The target is an isochorismatase-like domain-containing protein from Actinomycetota, and the binder is a 68-residue minibinder.

Target sequence: MSTQQSALLVVDVQQGNTGEAWQRDAVIGRIRGLIDQAKSADVPVLWIQHEAGPFTPGSDAWQIAEEVRPADGETVIGKHYLDAFVETPLRKELDALGVKHLVICGAATDACIRSTTARAQIEGYDVTLVSDGHTTDEGPWPLPLPDGTEVPVGAQQMIAFTNFFVADTEYPGSTTKVVPASEVTF

Starting binder: PFMYQKNPTQEKLEFAMDFFERAIKLADKILSDPNLSDEERAVYERHRAKVQRYYEDAEKELEELLAQ

A model of the two together, with the target as the first chain:
Amino acid sequence: MSTQQSALLVVDVQQGNTGEAWQRDAVIGRIRGLIDQAKSADVPVLWIQHEAGPFTPGSDAWQIAEEVRPADGETVIGKHYLDAFVETPLRKELDALGVKHLVICGAATDACIRSTTARAQIEGYDVTLVSDGHTTDEGPWPLPLPDGTEVPVGAQQMIAFTNFFVADTEYPGSTTKVVPASEVTF
Amino acid sequence: PFMYQKNPTQEKLEFAMDFFERAIKLADKILSDPNLSDEERAVYERHRAKVQRYYEDAEKELEELLAQ
Repeated sequence: MSTQQSALLVVDVQQGNTGEAWQRDAVIGRIRGLIDQAKSADVPVLWIQHEAGPFTPGSDAWQIAEEVRPADGETVIGKHYLDAFVETPLRKELDALGVKHLVICGAATDACIRSTTARAQIEGYDVTLVSDGHTTDEGPWPLPLPDGTEVPVGAQQMIAFTNFFVADTEYPGSTTKVVPASEVTF
Repeated sequence: PFMYQKNPTQEKLEFAMDFFERAIKLADKILSDPNLSDEERAVYERHRAKVQRYYEDAEKELEELLAQ
């Protein structure tokens, strides 16, 4: 098996979108552990930070959660869209590092995690989604069917759905894995 | 889930506000259940409070858009 360069993406672990997320402390604790593991292995860690809507730069909502805050000089990439690649230097940064494998964790499961993961798969990266390393609002949310019937959808449903369909997605020339933090390899 | 976009239109903000009102109604329905445990009640009260803040954020953004 060839050795490939990995990177850990820590997506939008910010006060405004994780402060009251489903199992916040447990999920952020696993993300902290992944960051430590990546650094031990000299694997690059890139933080993504959302900067639109209520996530105004400098605001409390915008701040990266203290437990996973980058040190000075570590790479932080601001974004304005769900997909971390859209109008950001992310692809350029990953190319400069020779990265072929992305390990993805953060928030929110149904938004930035889903969009960024799908994009990474399409772009040809080998992708590991950390199945217990992402989270979203508790919910439930009253999502409508076409006839107006409301289906209550909570965090567990969104996490389960995302993990399942990311694992079920395969494109030519790349692999996808969805595994718990304890099984992640760099 | 709905408020991460750069420069949302008036229509998107109004849709979000309506959706958040419906989410508050759903939370209130759940909170009215006499069989709800204290732990479950705390979870749904926190969720309701967060959705109220989302509504207020969207309302503020709509007011700012309309003042341009």

The site is mostly loops and short strands. One part runs from the target's Asp137 to Leu143, with Glu20 and Glu150 nearby, and faces the binder's two helices. Another, including the target's His50, Phe55 and Leu82, meets the binder's N-terminal loop. Every structure and every effect on binding described here is computed, and none is measured. Each variant is built on and compared with the baseline, the best design so far.

What does Phe19Trp + Arg22Gln do to the first helix? The binder's Phe19 rests on the target's Trp141, Pro142 and Leu143, while Arg22 forms a salt bridge with the target's Glu150.

Result: The variant is a much poorer predicted binder. It has no reliable placement on the target, so new contacts cannot be read. A bulkier ring, a lost charge pair or both could be responsible.

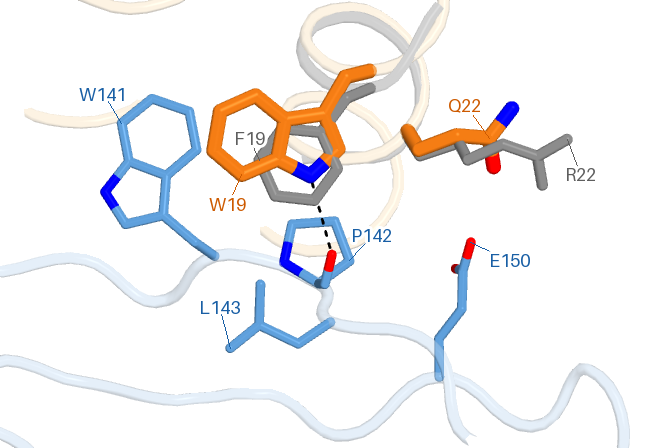
Phe19Trp + Arg22Gln near the target's Trp141, Pro142, Leu143 and Glu150, with old side chains gray, new ones orange and target residues blue. Throughout, dashed lines are the polar contacts of just the one model drawn; only those that persist from model to model count as bonds in the text.

How does Gln5Leu + Val43Lys fare? The binder's loop residue Gln5 only grazes the target's Ala52 and Gly53, and Val43, in the second helix, lies against the target's Glu138.

Result: This is a better predicted binder and becomes the baseline. Leu5 still only grazes its neighbours, while Lys43 forms a salt bridge with Glu138. Pairing that acid with a positive charge is a plausible reason, though neither swap is tested alone.

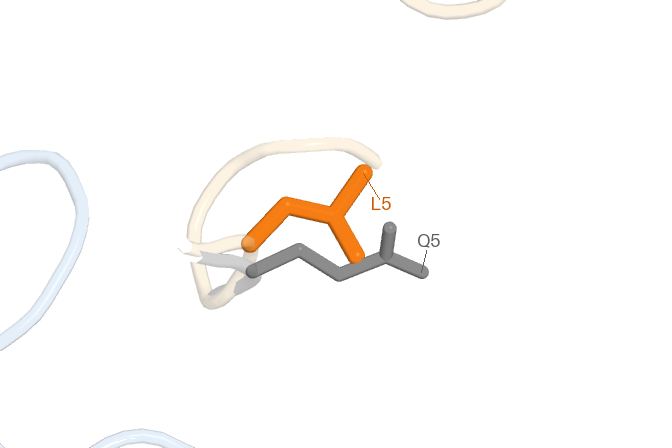
Gln5Leu, with no target residue close enough to be drawn.

What about Asp57Trp? The binder's Asp57, in the second helix, has no lasting contact with the target.

Result: The swap gives a better predicted binder and is carried forward. Trp57 lies against the target's Gly53 and Pro54, and the binder's Tyr4 gains a hydrogen bond to the target's Asn17. Glycine and proline offer surfaces well suited to a flat ring, which probably reaches where the short acid could not.

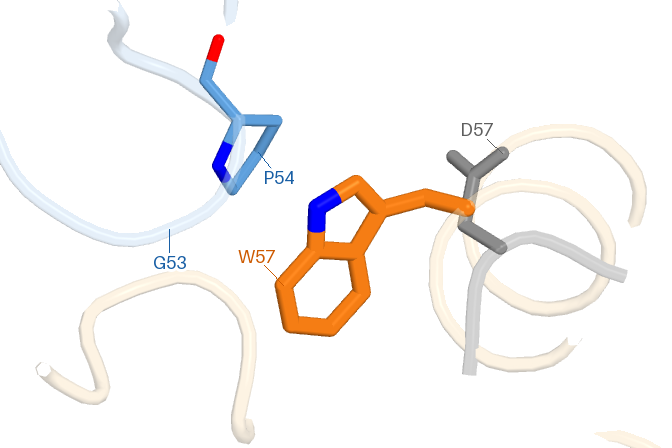
Asp57Trp beside the target's Gly53 and Pro54.

What happens with Met3Ile + Trp57Glu? The binder's Met3, in the N-terminal loop, touches the target's Pro54, and Trp57 covers both that proline and Gly53.

Result: A much poorer predicted binder emerges. Ile3 still touches Pro54, but Glu57 hardly reaches it, and the binder's Lys43 loses its salt bridge. Removing the ring likely costs something, although the isoleucine may share the blame.

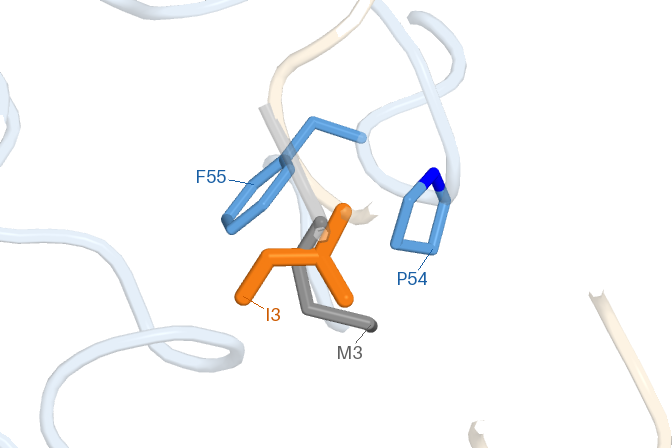
Met3Ile beside the target's Pro54 and Phe55.

How does Val51Arg change things? The binder's Val51 sits in the second helix against the target's Trp141.

Result: The variant is a poorer predicted binder. Arg51 keeps contact with Trp141 and adds a hydrogen bond to the backbone of the target's Pro140, but the binder's N-terminal loop loses hydrogen bonds at Tyr4 and Leu5. Accommodating a long, charged side chain may shift the binder enough to outweigh the local gain.

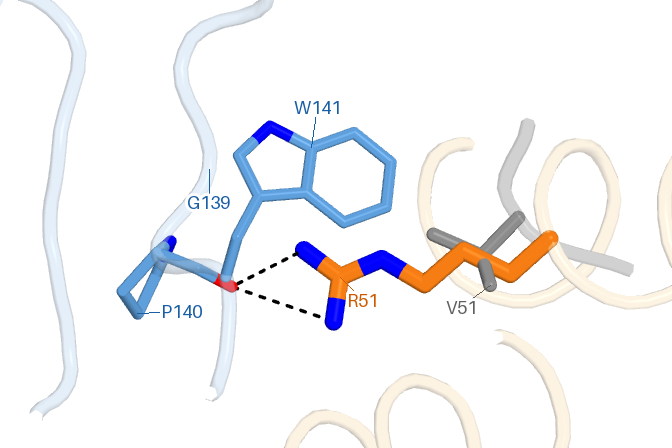
Val51Arg with the target's Gly139, Pro140 and Trp141.

What follows from Met3Glu + Trp57Glu? The binder's Met3 and Trp57 both lean on the target's Pro54, with Trp57 also on Gly53.

Result: This pair makes a much poorer predicted binder, with no dependable bound position. Two carboxylates probably suit this uncharged patch badly. Both variants containing Trp57Glu fare poorly, but each also alters position 3, so the effects remain entangled.

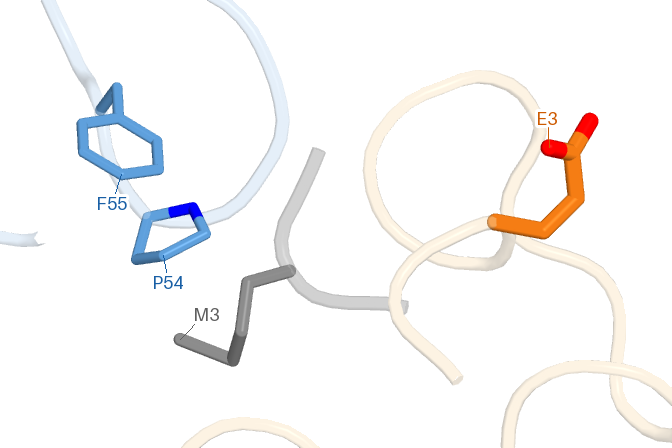
Met3Glu near the target's Pro54 and Phe55, with the variant laid onto the earlier design's pose.

Where does Tyr4Arg + Phe20Trp lead? The binder's Tyr4 nestles among the target's His50, Phe55, Leu82, Ala111 and Cys112, hydrogen bonding to Asn17 and, through backbone, to His50. The binder's Phe20, in the first helix, touches the target's Trp141.

Result: It leads to a much poorer predicted binder. Arg4 keeps both hydrogen bonds but loses Phe55 and Cys112, and Trp20 only brushes Trp141. A charged chain may fill this largely nonpolar pocket less well than a ring, though either swap could drive the loss.

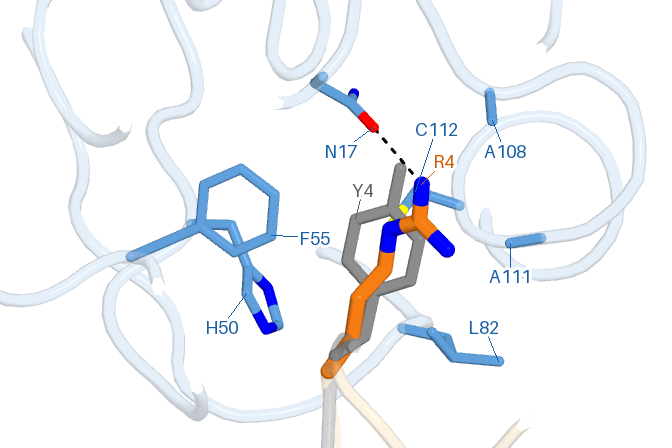
Tyr4Arg among the target's Asn17, His50, Phe55, Leu82, Ala111 and Cys112.

What do we get from Phe19Met + Leu26Trp? Along the binder's first helix, Phe19 covers the target's Trp141, Pro142 and Leu143, and Leu26 touches the target's Pro140 and Pro142.

Result: We get a much poorer predicted binder. Met19 retains only a faint contact with Leu143. Trp26 keeps Pro142, reaches the target's Pro152 and hydrogen bonds to Glu150, but both it and the binder's Ile30 leave Pro140. The new contacts apparently cannot repay the packing lost from Pro140 to Leu143.

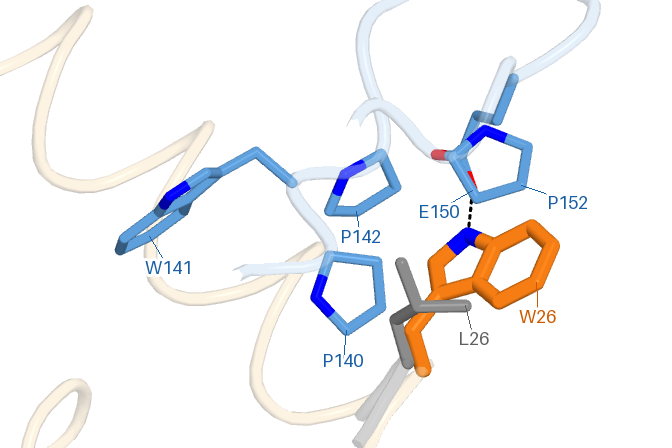
Leu26Trp with the target's Pro140, Pro142, Glu150 and Pro152.

What is the effect of Gln52Lys? The binder's Gln52 belongs to the second helix and makes no steady contact with the target.

Result: The variant is about as good a predicted binder as the baseline, which stays. Lys52 finds no partner either, so the added charge probably just faces solvent.

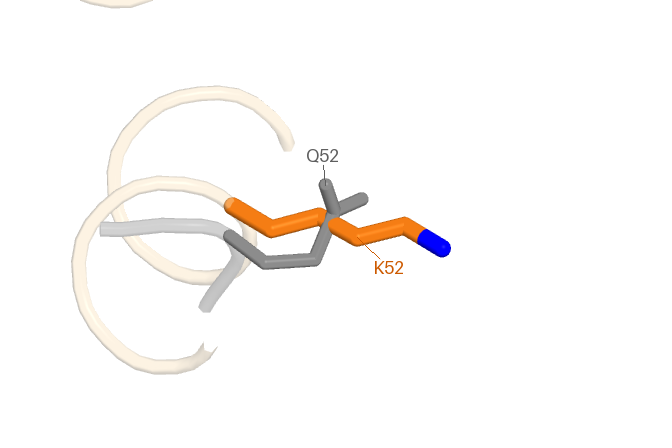
Gln52Lys, with no target residue near enough to appear.

How does the design respond to Tyr54Phe? The binder's Tyr54, in the second helix, touches the target's Trp141 and, in this baseline, hydrogen bonds to the target's Asp137.

Result: It becomes a poorer predicted binder. Phe54 stays on Trp141 but has no hydroxyl for Asp137, and the binder's Tyr4 and Leu5 lose hydrogen bonds too. One reading is that a rigid ring here needs a polar tip to sit comfortably beside the acid.

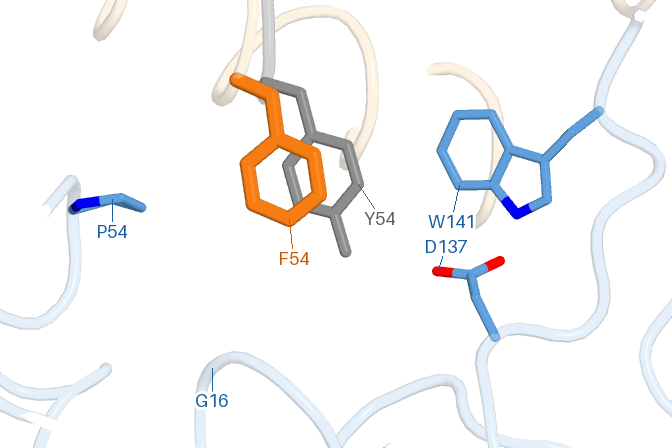
Tyr54Phe with the target's Gly16, Pro54, Asp137 and Trp141.

What does Asp18Ser bring? The binder's Asp18, in the first helix, has no persistent target contact.

Result: Neither a better nor a poorer predicted binder comes of it, and the baseline stands. Ser18 also stays clear of the target, which likely explains the indifference.

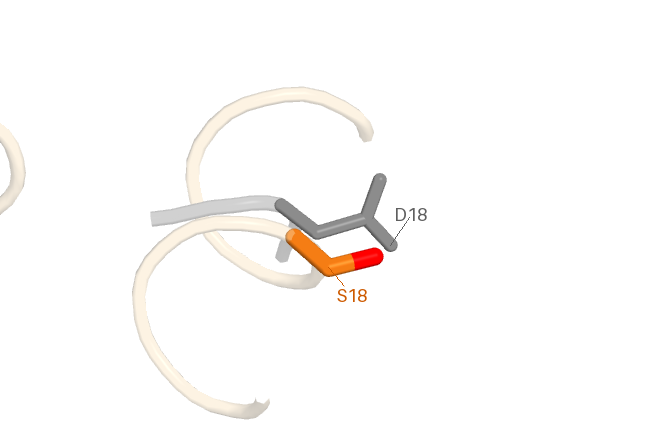
Asp18Ser, with no target residue within drawing range.

How does Lys43Arg compare? The binder's Lys43 lies against the target's Glu138 and forms a salt bridge with it.

Result: Arginine yields a poorer predicted binder. Arg43 keeps both interactions, so the local contacts do not explain the drop. Further along the helix, the binder's Arg53 loses its salt bridge to the target's Glu20 and Tyr54 its hydrogen bond to Asp137, perhaps reflecting a small shift.

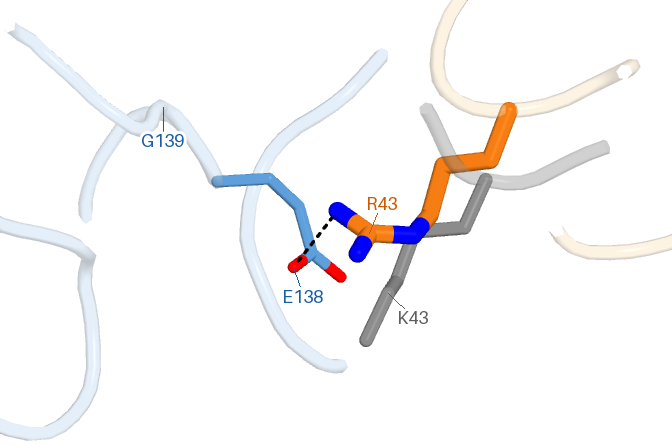
Lys43Arg beside the target's Glu138 and Gly139.

What happens with Phe19Ser? The binder's Phe19 spans the target's Trp141, Pro142 and Leu143.

Result: This single swap produces a much poorer predicted binder. Ser19 makes no steady contact, presumably because it is too small and polar to cover that hydrophobic surface. Position 19 is isolated here, and the outcome fits the earlier paired swaps that removed this phenylalanine.

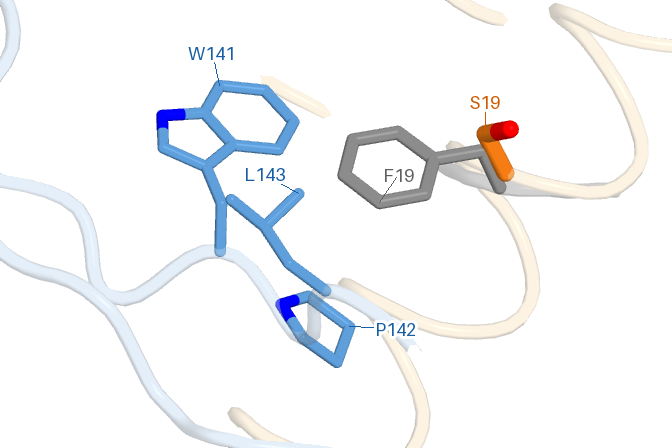
Phe19Ser with the target's Trp141, Pro142 and Leu143.

And what of Gln52Lys + Tyr54Met? The binder's Gln52 has no steady partner, while Tyr54 touches the target's Trp141 and hydrogen bonds to Asp137.

Result: Together they make a better predicted binder, the new baseline. Lys52 remains out of contact, and Met54 lies on Trp141 without the hydrogen bond. Since Gln52Lys alone changed little, methionine probably deserves the credit. The bond to Asp137 is evidently dispensable, and a flexible chain may settle where phenylalanine's rigid ring cannot, though the contacts alone do not distinguish the two.

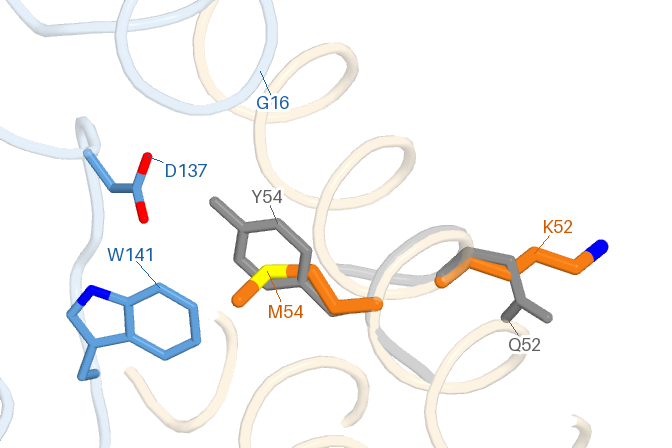
Tyr54Met + Gln52Lys, with the target's Gly16, Asp137 and Trp141.

What difference does Leu26Ile make? The binder's Leu26 now touches the target's Pro140, Pro142 and Pro152.

Result: The isomer is a poorer predicted binder. Ile26 keeps only Pro142, and the binder's Lys43 loses its salt bridge. Isoleucine branches closer to the backbone and probably cannot span the prolines. Like tryptophan at this position, it gives up Pro140.

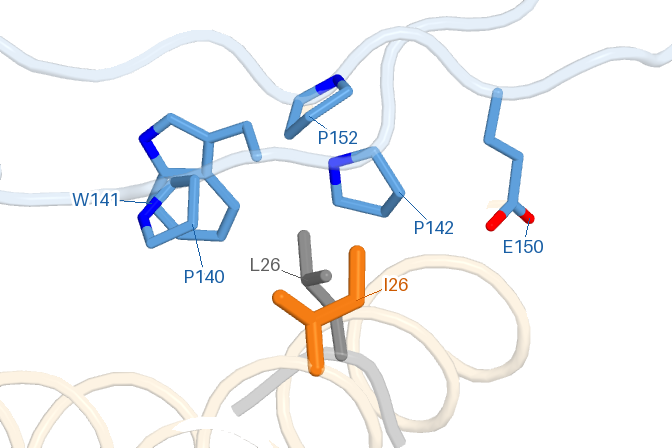
Leu26Ile among the target's Pro140, Pro142 and Pro152.

How does Leu5Lys + Arg22Glu turn out? The binder's Leu5 shares a backbone-to-backbone hydrogen bond with the target's Gly53, and Arg22 pairs with the target's Glu150.

Result: The outcome is a much poorer predicted binder. Glu22 puts a negative charge next to Glu150, and Lys5 merely skims the target's Ala52. The binder's loop also rearranges, with Met3 taking over Tyr4's packing against the target's His50 and Leu82. Repulsion and loop disruption are both plausible causes.

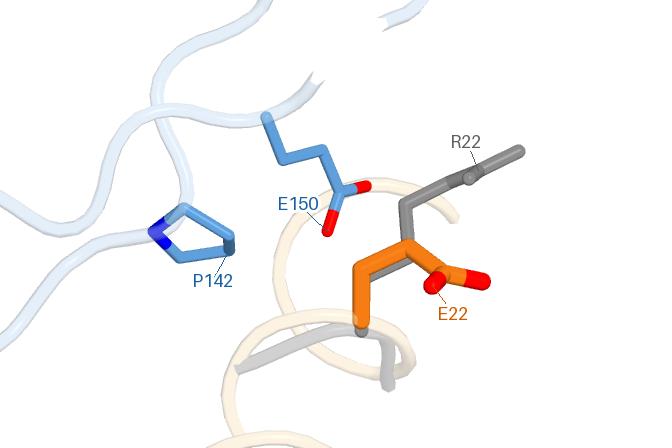
Arg22Glu near the target's Pro142 and Glu150.

What does Tyr4Val do? The binder's Tyr4 touches the target's His50, Phe55, Leu82, Ala111 and Cys112, with hydrogen bonds to Asn17 and, through backbone, to His50.

Result: Valine leaves a poorer predicted binder. It keeps the backbone bond and the packing on His50 and Phe55, but loses Asn17, Leu82, Ala111 and Cys112. It seems too short to fill the pocket, which arginine also occupied incompletely.

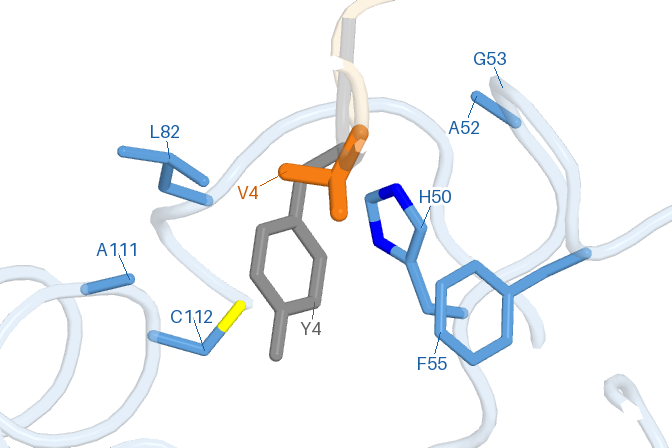
Tyr4Val with the target's His50, Phe55, Leu82, Ala111 and Cys112.

What comes of Lys6Met + Lys43Arg? The binder's loop residue Lys6 rests on the target's His80 and Tyr81, and Lys43 pairs with the target's Glu138.

Result: The variant is a comparable predicted binder, and the baseline is kept. Met6 retains both contacts and adds the target's Ala52, while Arg43 preserves the salt bridge. Methionine might offset a cost from arginine, but the baseline has changed since Lys43Arg was tried alone, so this is uncertain.

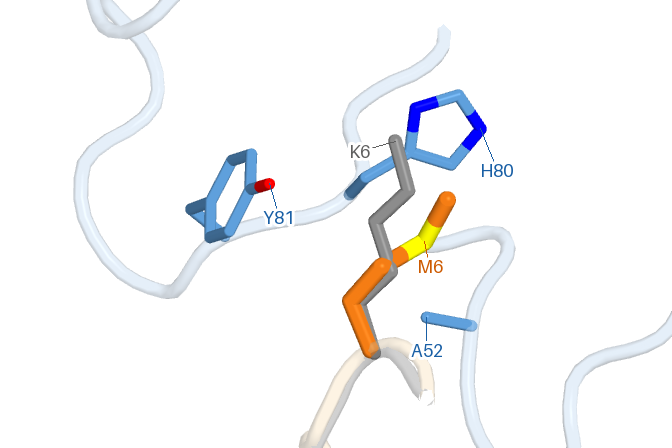
Lys6Met beside the target's Ala52, His80 and Tyr81.

The best design overall carries Gln5Leu + Val43Lys + Gln52Lys + Tyr54Met + Asp57Trp. It is a much better predicted binder than the start, with a confidently modelled interface.

Final binder: PFMYLKNPTQEKLEFAMDFFERAIKLADKILSDPNLSDEERAKYERHRAKVKRMYEWAEKELEELLAQ

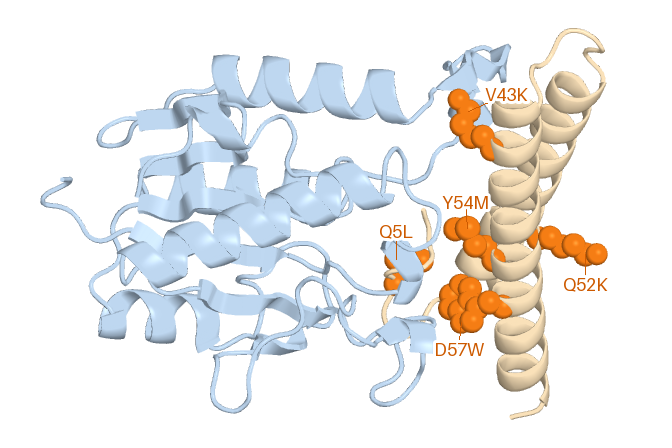
The whole final complex, with the target pale blue, the binder pale orange and side chains that differ from the start shown as orange spheres.

So what does this target want? The predictions favor close nonpolar packing around its Trp141 and neighbouring prolines, using phenylalanine at binder position 19, leucine at 26, valine at 51 and methionine at 54, with Phe20 alongside. They also favor tyrosine at binder position 4, filling the pocket by the target's His50 and Leu82, and tryptophan at 57, lying over the target's Gly53 and Pro54.

Around that core, the favored design meets the target's acids with positive charges: the binder's Arg22 at Glu150, Lys43 at Glu138, Lys50 at Asp137 and Arg53 at Glu20. The first two pairings draw some support from combined swaps, while the other two are untested. Binder positions 18 and 52, away from the target, tolerate the swaps tried.

The predictions argue against shrinking binder residues 4 or 19, putting isoleucine at 26, arginine at 51 or phenylalanine at 54, and, less certainly, placing acids opposite the target's Glu150 or Pro54. At this site, the shape of a side chain appears to count for more than an extra hydrogen bond.